Designing a minibinder against an HTH deoR-type domain

The target is an HTH deoR-type domain-containing protein from the Bacteroidota/Chlorobiota group.

Target sequence: MIKDFENRTIYDPVNDPVSVDDPENDPENERQKHLLFLIGQNRRISITELTKECKVGRETIKRDLNKLKSLNLLQRIGPAKGGHWEVVSS

Starting binder: QLKKKLKKKLKKILKIIKKAIQIAVKIIEKKMEKAKNKKEYAKLKKKKNALYDAYIKADRILRKVEKSLQ

Folding the sequences together gives this model.
């Protein structure tokens, strides 16, 4: 029995990325929202877990977290081990 | 008393809303994996970012309610 095959093409965002010139397409801002989303689900989430979820290196995650803290959107409660994140409410 | 009971109900509702948004994000991510062109992918990505914004807002409100119950 011979199967009919549909010629299907799936968009590859790696080889044809969405334009960064679009003001609504701000990858750094999008990653930082993703971080707050993950922290909201698990306030004890580790930097290692964040790197896995966001698929970026530790230095990028640390820079993003520092920026979120400087914008008063996030704060660290307690030590690196055993502490947690708190999303700052207005 | 009554204010405390209303705050506890609001807390429960906000937790449900947060979970619903998490499910919606998972659905959008699955659709993005199957997107057939750049335009469809970009539309879904924009929707996902709006869901992130909604989740973050709900989480901030929930945190405020939790602090008022302490």
């Amino acid at each position: 029995m011979i199967k009919d095959f549909e010629n299907r093409t799936i968009y590859d965002p790696v080889n044809d990325p969405v334009s960064v010139d679009d003001p609504e397409n701000d990858p750094e801002n999008e990653r930082q929202k993703h971080l707050l989303f993950l922290i909201g689900q698990n306030r004890r989430i580790s930097i290692t877990e964040l790197t896995k979820e966001c698929k970026v290196g530790r230095e990028t995650i640390k820079r993003d977290l520092n920026k979120l803290k400087s914008l008063n959107l996030l704060q660290r409660i307690g030590p690196a081990k055993g502490g947690h994140w708190e999303v700052v409410s207005s | 008393q009554l204010k405390k009971k209303l705050k506890k109900k609001l807390k429960k509702i906000l937790k449900i809303i947060k979970k619903a948004i998490q499910i919606a994000v998972k659905i959008i991510e699955k659709k993005m994996e199957k997107a057939k062109n750049k335009k469809e992918y970009a539309k879904l990505k924009k929707k996902k970012n709006a869901l992130y914004d909604a989740y973050i807002k709900a989480d901030r409100i929930l945190r405020k309610v939790e602090k008022s119950l302490q």

All structures and outcomes here are a model's predictions, plausible but never checked by measurement.

1. Problem: What does Gln22→Leu + Val25→Pro + Tyr55→Arg do to the starting binder? All three original residues touch target Phe37. Gln22 also hydrogen-bonds to target Gln41, and Tyr55 to the backbone of target Gly40 and Gln41. Solution: The calculation strongly disfavors this variant and cannot place it reliably. A helix-breaking proline and a lost aromatic ring are both plausible causes.

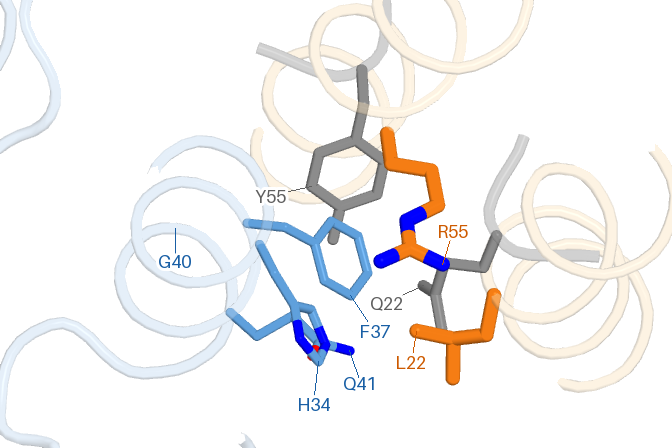
Tyr55→Arg and Gln22→Leu near target Phe37, Gly40 and Gln41, with old side chains gray, new ones orange and target residues blue. The close-ups each come from a single predicted structure, whose polar contacts are dashed; only those that persist from model to model count as bonds in the text.

2. Problem: How does Gln22→Leu fare alone, replacing the first-helix residue that lies against target Phe37 and Gln41? Solution: It comes out behind in the prediction. Leucine keeps Phe37 but loses Gln41, and the backbone hydrogen bonds made by binder Tyr55 disappear. Leucine's shape may unsettle this corner.

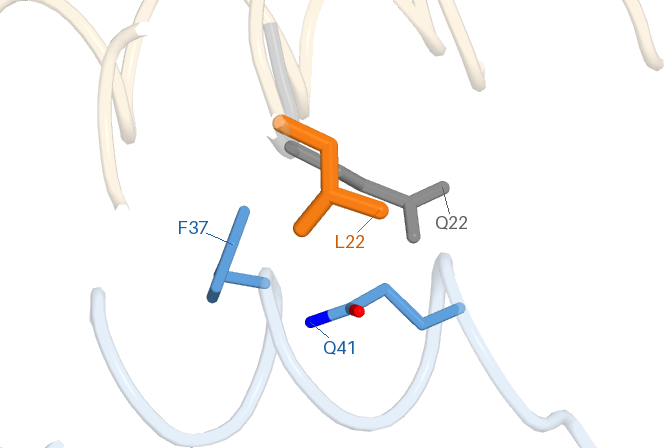
Gln22→Leu beside target Phe37 and Gln41.

3. Problem: What about Asn37→Ser + Tyr55→Val + Glu66→Trp? Binder Asn37 and Glu66 only graze target Tyr11 and Arg43, respectively, while Tyr55 covers target Phe37, Gly40 and Gln41. Solution: This variant falls far behind, with no dependable binding position. Losing tyrosine's ring and hydroxyl is the natural suspect, though that edit is not isolated.

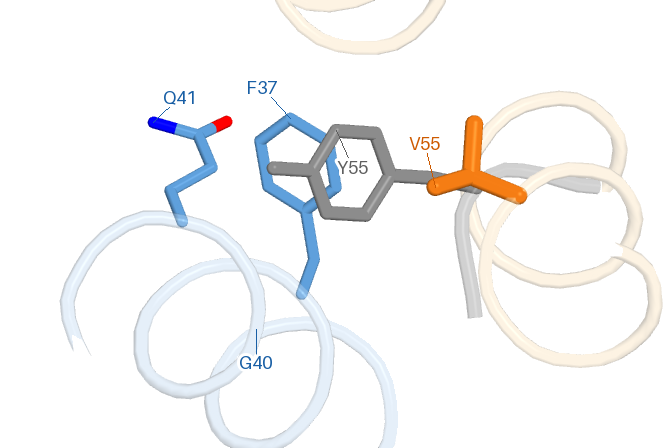
Tyr55→Val with target Phe37, Gly40 and Gln41.

4. Problem: In the binder's loop, Ala35 makes a backbone-to-backbone hydrogen bond with target Tyr11. What happens with Ala35→Ile? Solution: The calculation disfavors it. Ile35 holds no lasting target contact, and binder Lys38 loses target Tyr11 and Asp16. A bulky, branched side chain probably changes how the loop sits.

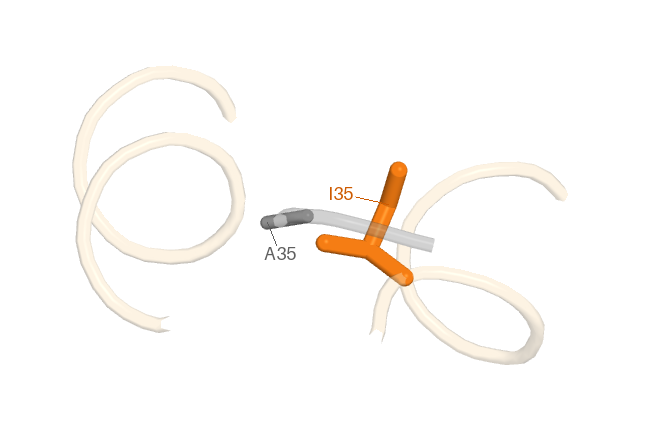
Ala35→Ile, with no target residue near enough to draw.

5. Problem: How does the second helix take Ala42→Val + Asp59→Phe + Arg63→Lys? Ala42 rests on target Val18, Asp59 forms a salt bridge with target Arg43, and Arg63 lies against that same arginine, like charge to like. Solution: The prediction puts it far behind. Val42 keeps Val18, while Phe59 and Lys63 meet target Val87 and Ser89. Binder Val25 leaves target Phe37 and Ile21 arrives there, suggesting a shifted binder, but no single edit can be blamed.

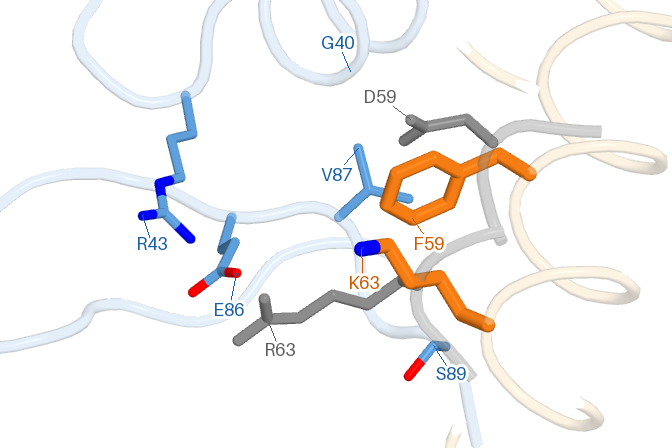
Arg63→Lys and Asp59→Phe near target Arg43, Val87 and Ser89.

6. Problem: What does Gln22→Val do, given glutamine's packing on target Phe37 and hydrogen bond to Gln41? Solution: The variant comes out about level, so the starting design remains the current lead. Valine touches both residues without the hydrogen bond, although binder Lys38 loses target Asp16 and Pro17. Taken with the leucine result, this suggests that fitting against Gln41 matters more than bonding to it.

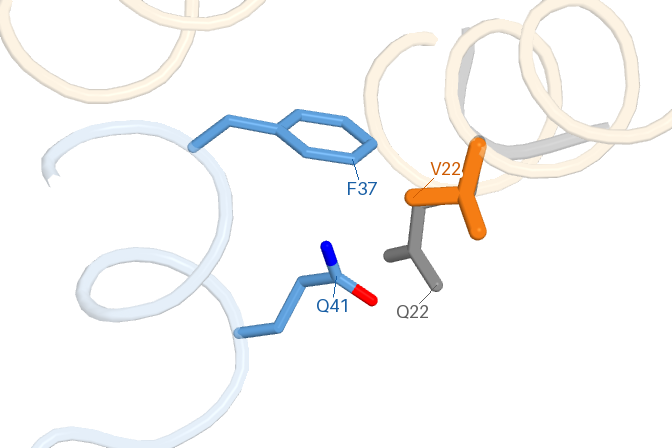
Gln22→Val beside target Phe37 and Gln41.

7. Problem: Binder Glu33, in the first helix, just brushes target Ile10. Does Glu33→Asp matter? Solution: The prediction hardly moves. Aspartate keeps the charge and the faint contact, as might be expected at the interface's edge. Binder Asp59 loses its salt bridge to target Arg43 at no evident cost.

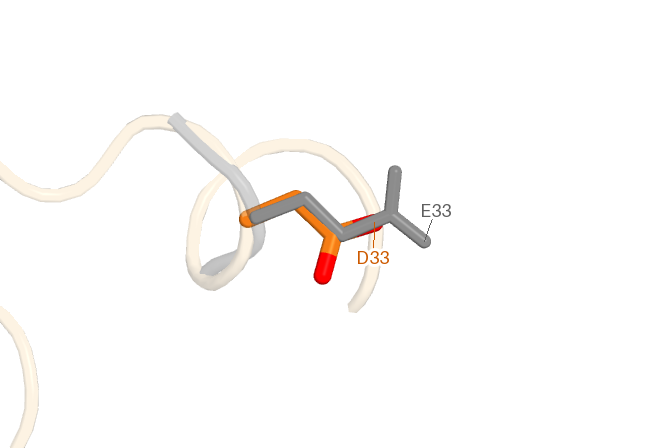
Glu33→Asp, with no target residue close enough to show.

8. Problem: What comes of Lys36→His + Lys46→Phe + Asp53→Glu? Lys36 skims the target from Arg8 to Tyr11, while Lys46 and Asp53 form salt bridges with target Glu24 and Lys33, respectively. Solution: The set is disfavored. Glu53 keeps its bridge, Phe46 merely leans on Glu24, and His36 finds no steady partner. Binder Lys38 and Ala42 also lose target Val18, so a loosened hold on that target loop may contribute.

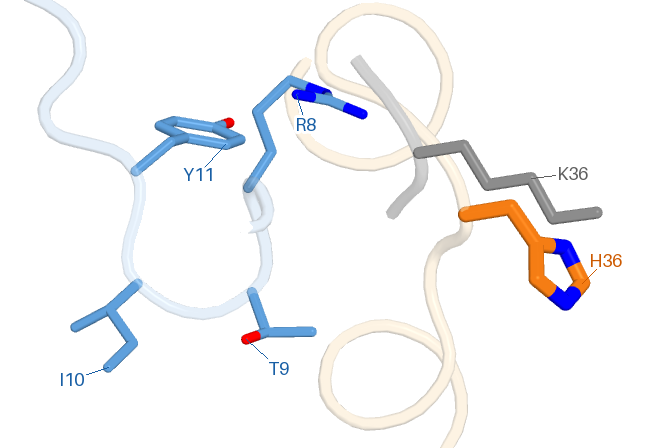
Lys36→His near target Arg8, Thr9, Ile10 and Tyr11.

9. Problem: How does Lys18→Asp + Arg60→Leu + Lys67→Arg fare? Lys18 sits near the like-charged target Arg43, Arg60 grazes target Leu36, Leu73, Val88 and Ser89, and Lys67 brushes target Glu86. Solution: It is heavily disfavored, and the model settles on no reliable complex. The light original contacts do not explain so large a drop.

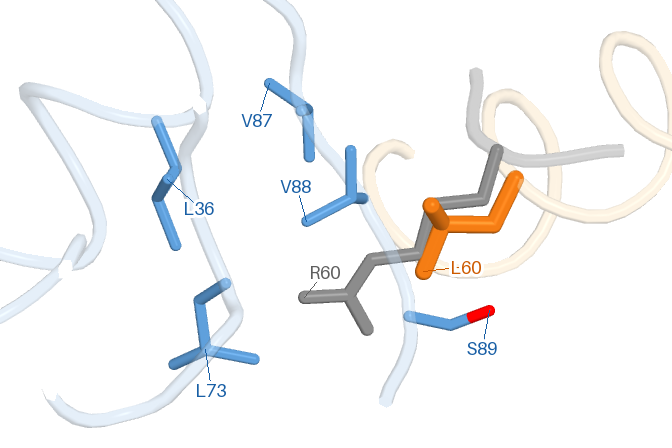
Arg60→Leu near target Leu36, Leu73, Val88 and Ser89.

10. Problem: What is the effect of Lys46→Ala + Ile56→Val + Glu66→Arg? Lys46 pairs with target Glu24, Ile56 lies on target Lys33 and Leu36, and Glu66 is only just within reach of target Arg43. Solution: The variant trails the current lead. Ala46 and Arg66 make no stable contact, Val56 retains only Leu36, and binder Tyr55 loses its hydrogen bonds. These losses probably add up, in unknown proportions.

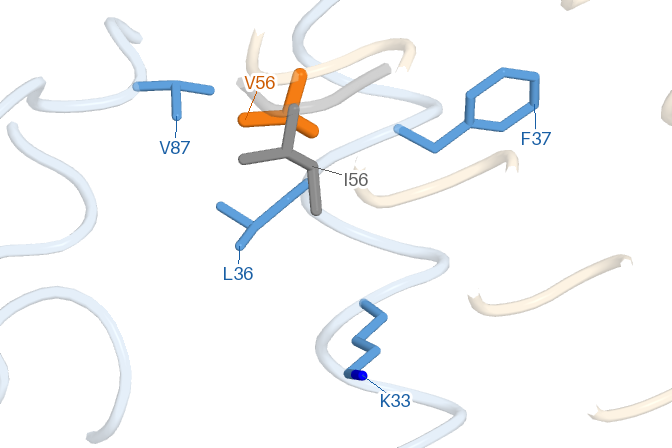
Ile56→Val with target Lys33, Leu36 and Phe37.

11. Problem: Binder Arg60 makes only glancing contact with target Leu36, Leu73, Val88 and Ser89. What does Arg60→Ile do? Solution: The calculation favors it, and it becomes the current lead. Isoleucine settles against target Val87, Val88 and Ser89, near the end of the chain. This valine-rich stretch likely rewards a compact hydrophobic side chain. The salt bridge from binder Asp59 to target Arg43 again proves expendable.

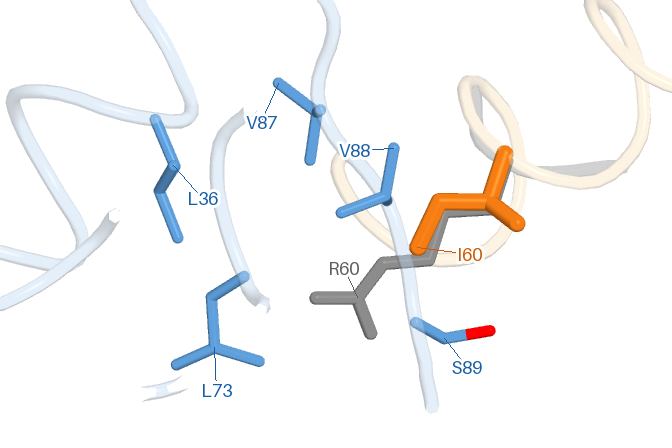
Arg60→Ile beside target Val87, Val88 and Ser89.

12. Problem: How does Lys46→Arg affect a position that forms a salt bridge with target Glu24? Solution: The prediction is essentially a tie, and the edit is not kept. Arginine only skims target Asp22 and Glu24, so a positive charge near these acids may be enough without a fixed pairing.

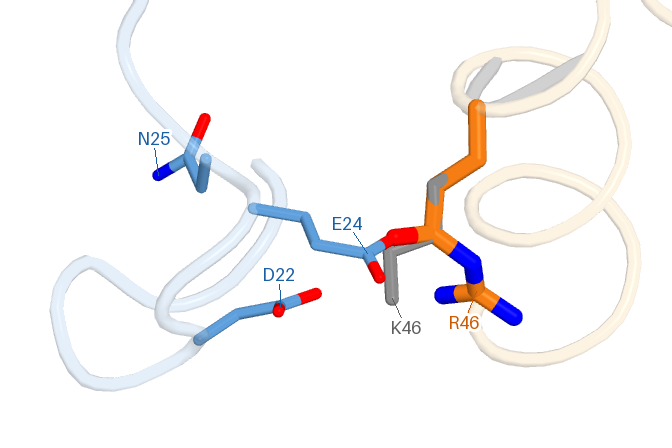
Lys46→Arg near target Asp22, Glu24 and Asn25.

13. Problem: What follows from Asp59→Leu + Ile60→Arg + Arg63→Ile? In the current lead, Asp59 grazes target Gly40 and Val87, Ile60 lies along target Val87 to Ser89, and Arg63 sits near the like-charged target Arg43. Solution: This variant comes out ahead, and all three edits carry forward. Leu59 and Ile63 both contact Val87, with Ile63 also reaching Ser89. The restored Arg60 hydrogen-bonds to the target's Val88 backbone and Ser90. The gain plausibly combines hydrophobic cover, polar anchoring and relief of charge repulsion, but it belongs to the set.

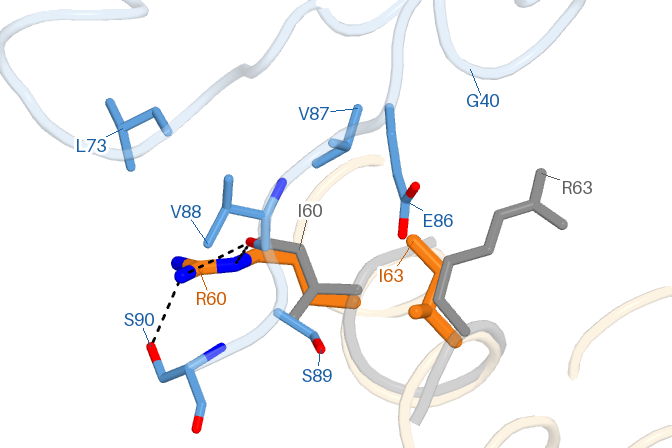
Ile60→Arg and Arg63→Ile along target Val87, Val88, Ser89 and Ser90.

14. Problem: Binder Asn49, midway along the second helix, rests against target Glu30. What about Asn49→Ile? Solution: The calculation disfavors it sharply. Isoleucine still touches Glu30, but binder Gln22 loses its packing on target Gln41 and Val25 leaves target Phe37. A branched, nonpolar group against an acid may push the binder out of position.

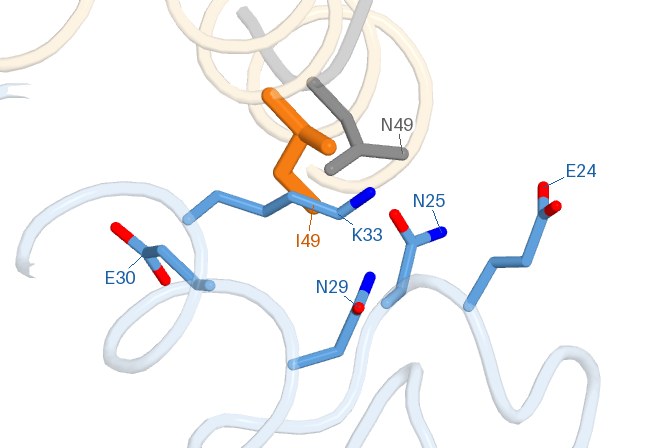
Asn49→Ile near target Glu30 and Lys33.

15. Problem: What does Lys38→Arg change? The lysine touches target Tyr11 and Val18, forms a salt bridge with Asp16 and hydrogen-bonds to the Pro17 backbone. Solution: The two come out roughly even, and lysine stays. Arginine gives up Val18 and Pro17 but keeps Tyr11 and Asp16, suggesting that either long, positive side chain can serve.

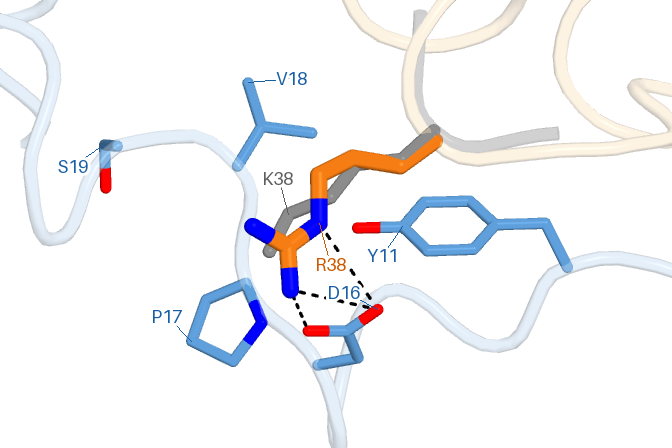
Lys38→Arg among target Tyr11, Asp16, Pro17 and Val18.

16. Problem: Binder Asp53 lies against target Lys33 and forms a salt bridge with it. How does Asp53→Ala fare? Solution: It lands far behind in the prediction. Alanine still touches Lys33 but cannot balance its charge, the likely reason for the drop. Binder Arg60 also loses its hydrogen bond to target Ser90.

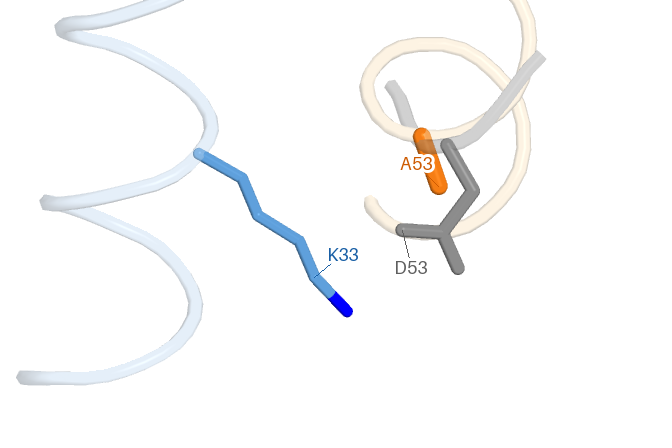
Asp53→Ala facing target Lys33.

17. Problem: What does Ile56→Val do by itself, where isoleucine contacts target Lys33 and Leu36? Solution: It is strongly disfavored. Valine keeps Leu36 but falls short of Lys33, so one missing carbon seems to leave a costly gap. The earlier set containing this edit also trailed, though by less and against a different lead.

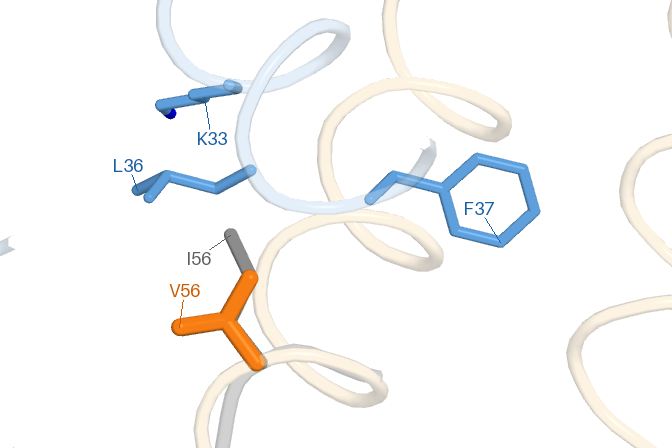
Ile56→Val beside target Lys33, Leu36 and Phe37.

The best design overall is variant 13, which comes out ahead of the start with a confidently predicted interface. Since position 60 returns to arginine, its net edits are Asp59→Leu + Arg63→Ile.

Final binder: QLKKKLKKKLKKILKIIKKAIQIAVKIIEKKMEKAKNKKEYAKLKKKKNALYDAYIKALRILIKVEKSLQ

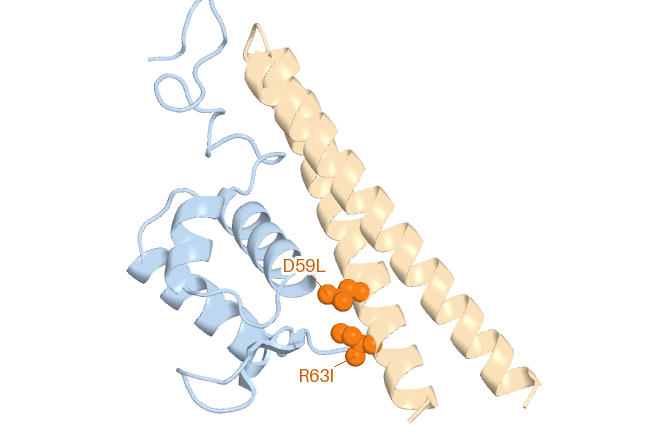
The final complex, with the target pale blue, the binder pale orange and side chains that differ from the start as orange spheres.

The predictions favor a binder that fits closely along the target helix from Glu30 to Gln41. On the binder, that means an acid at 53 and full-length isoleucine at 56, both against target Lys33, and polar Asn49 by target Glu30. Binder Tyr52, Tyr55, Val25 and glutamine or valine at 22 surround target Phe37, though the first three are never edited alone.

At the target's loops, the calculation favors small Ala35 and accepts lysine or arginine at binder positions 38 and 46, near target Asp16 and Glu24. At target Val87 to Ser90, it favors binder Leu59 and Ile63 together with Arg60, or Ile60 in the original setting. The predictions argue against leucine at 22, isoleucine at 35 or 49, losing the charge at 53 and shortening the side chain at 56.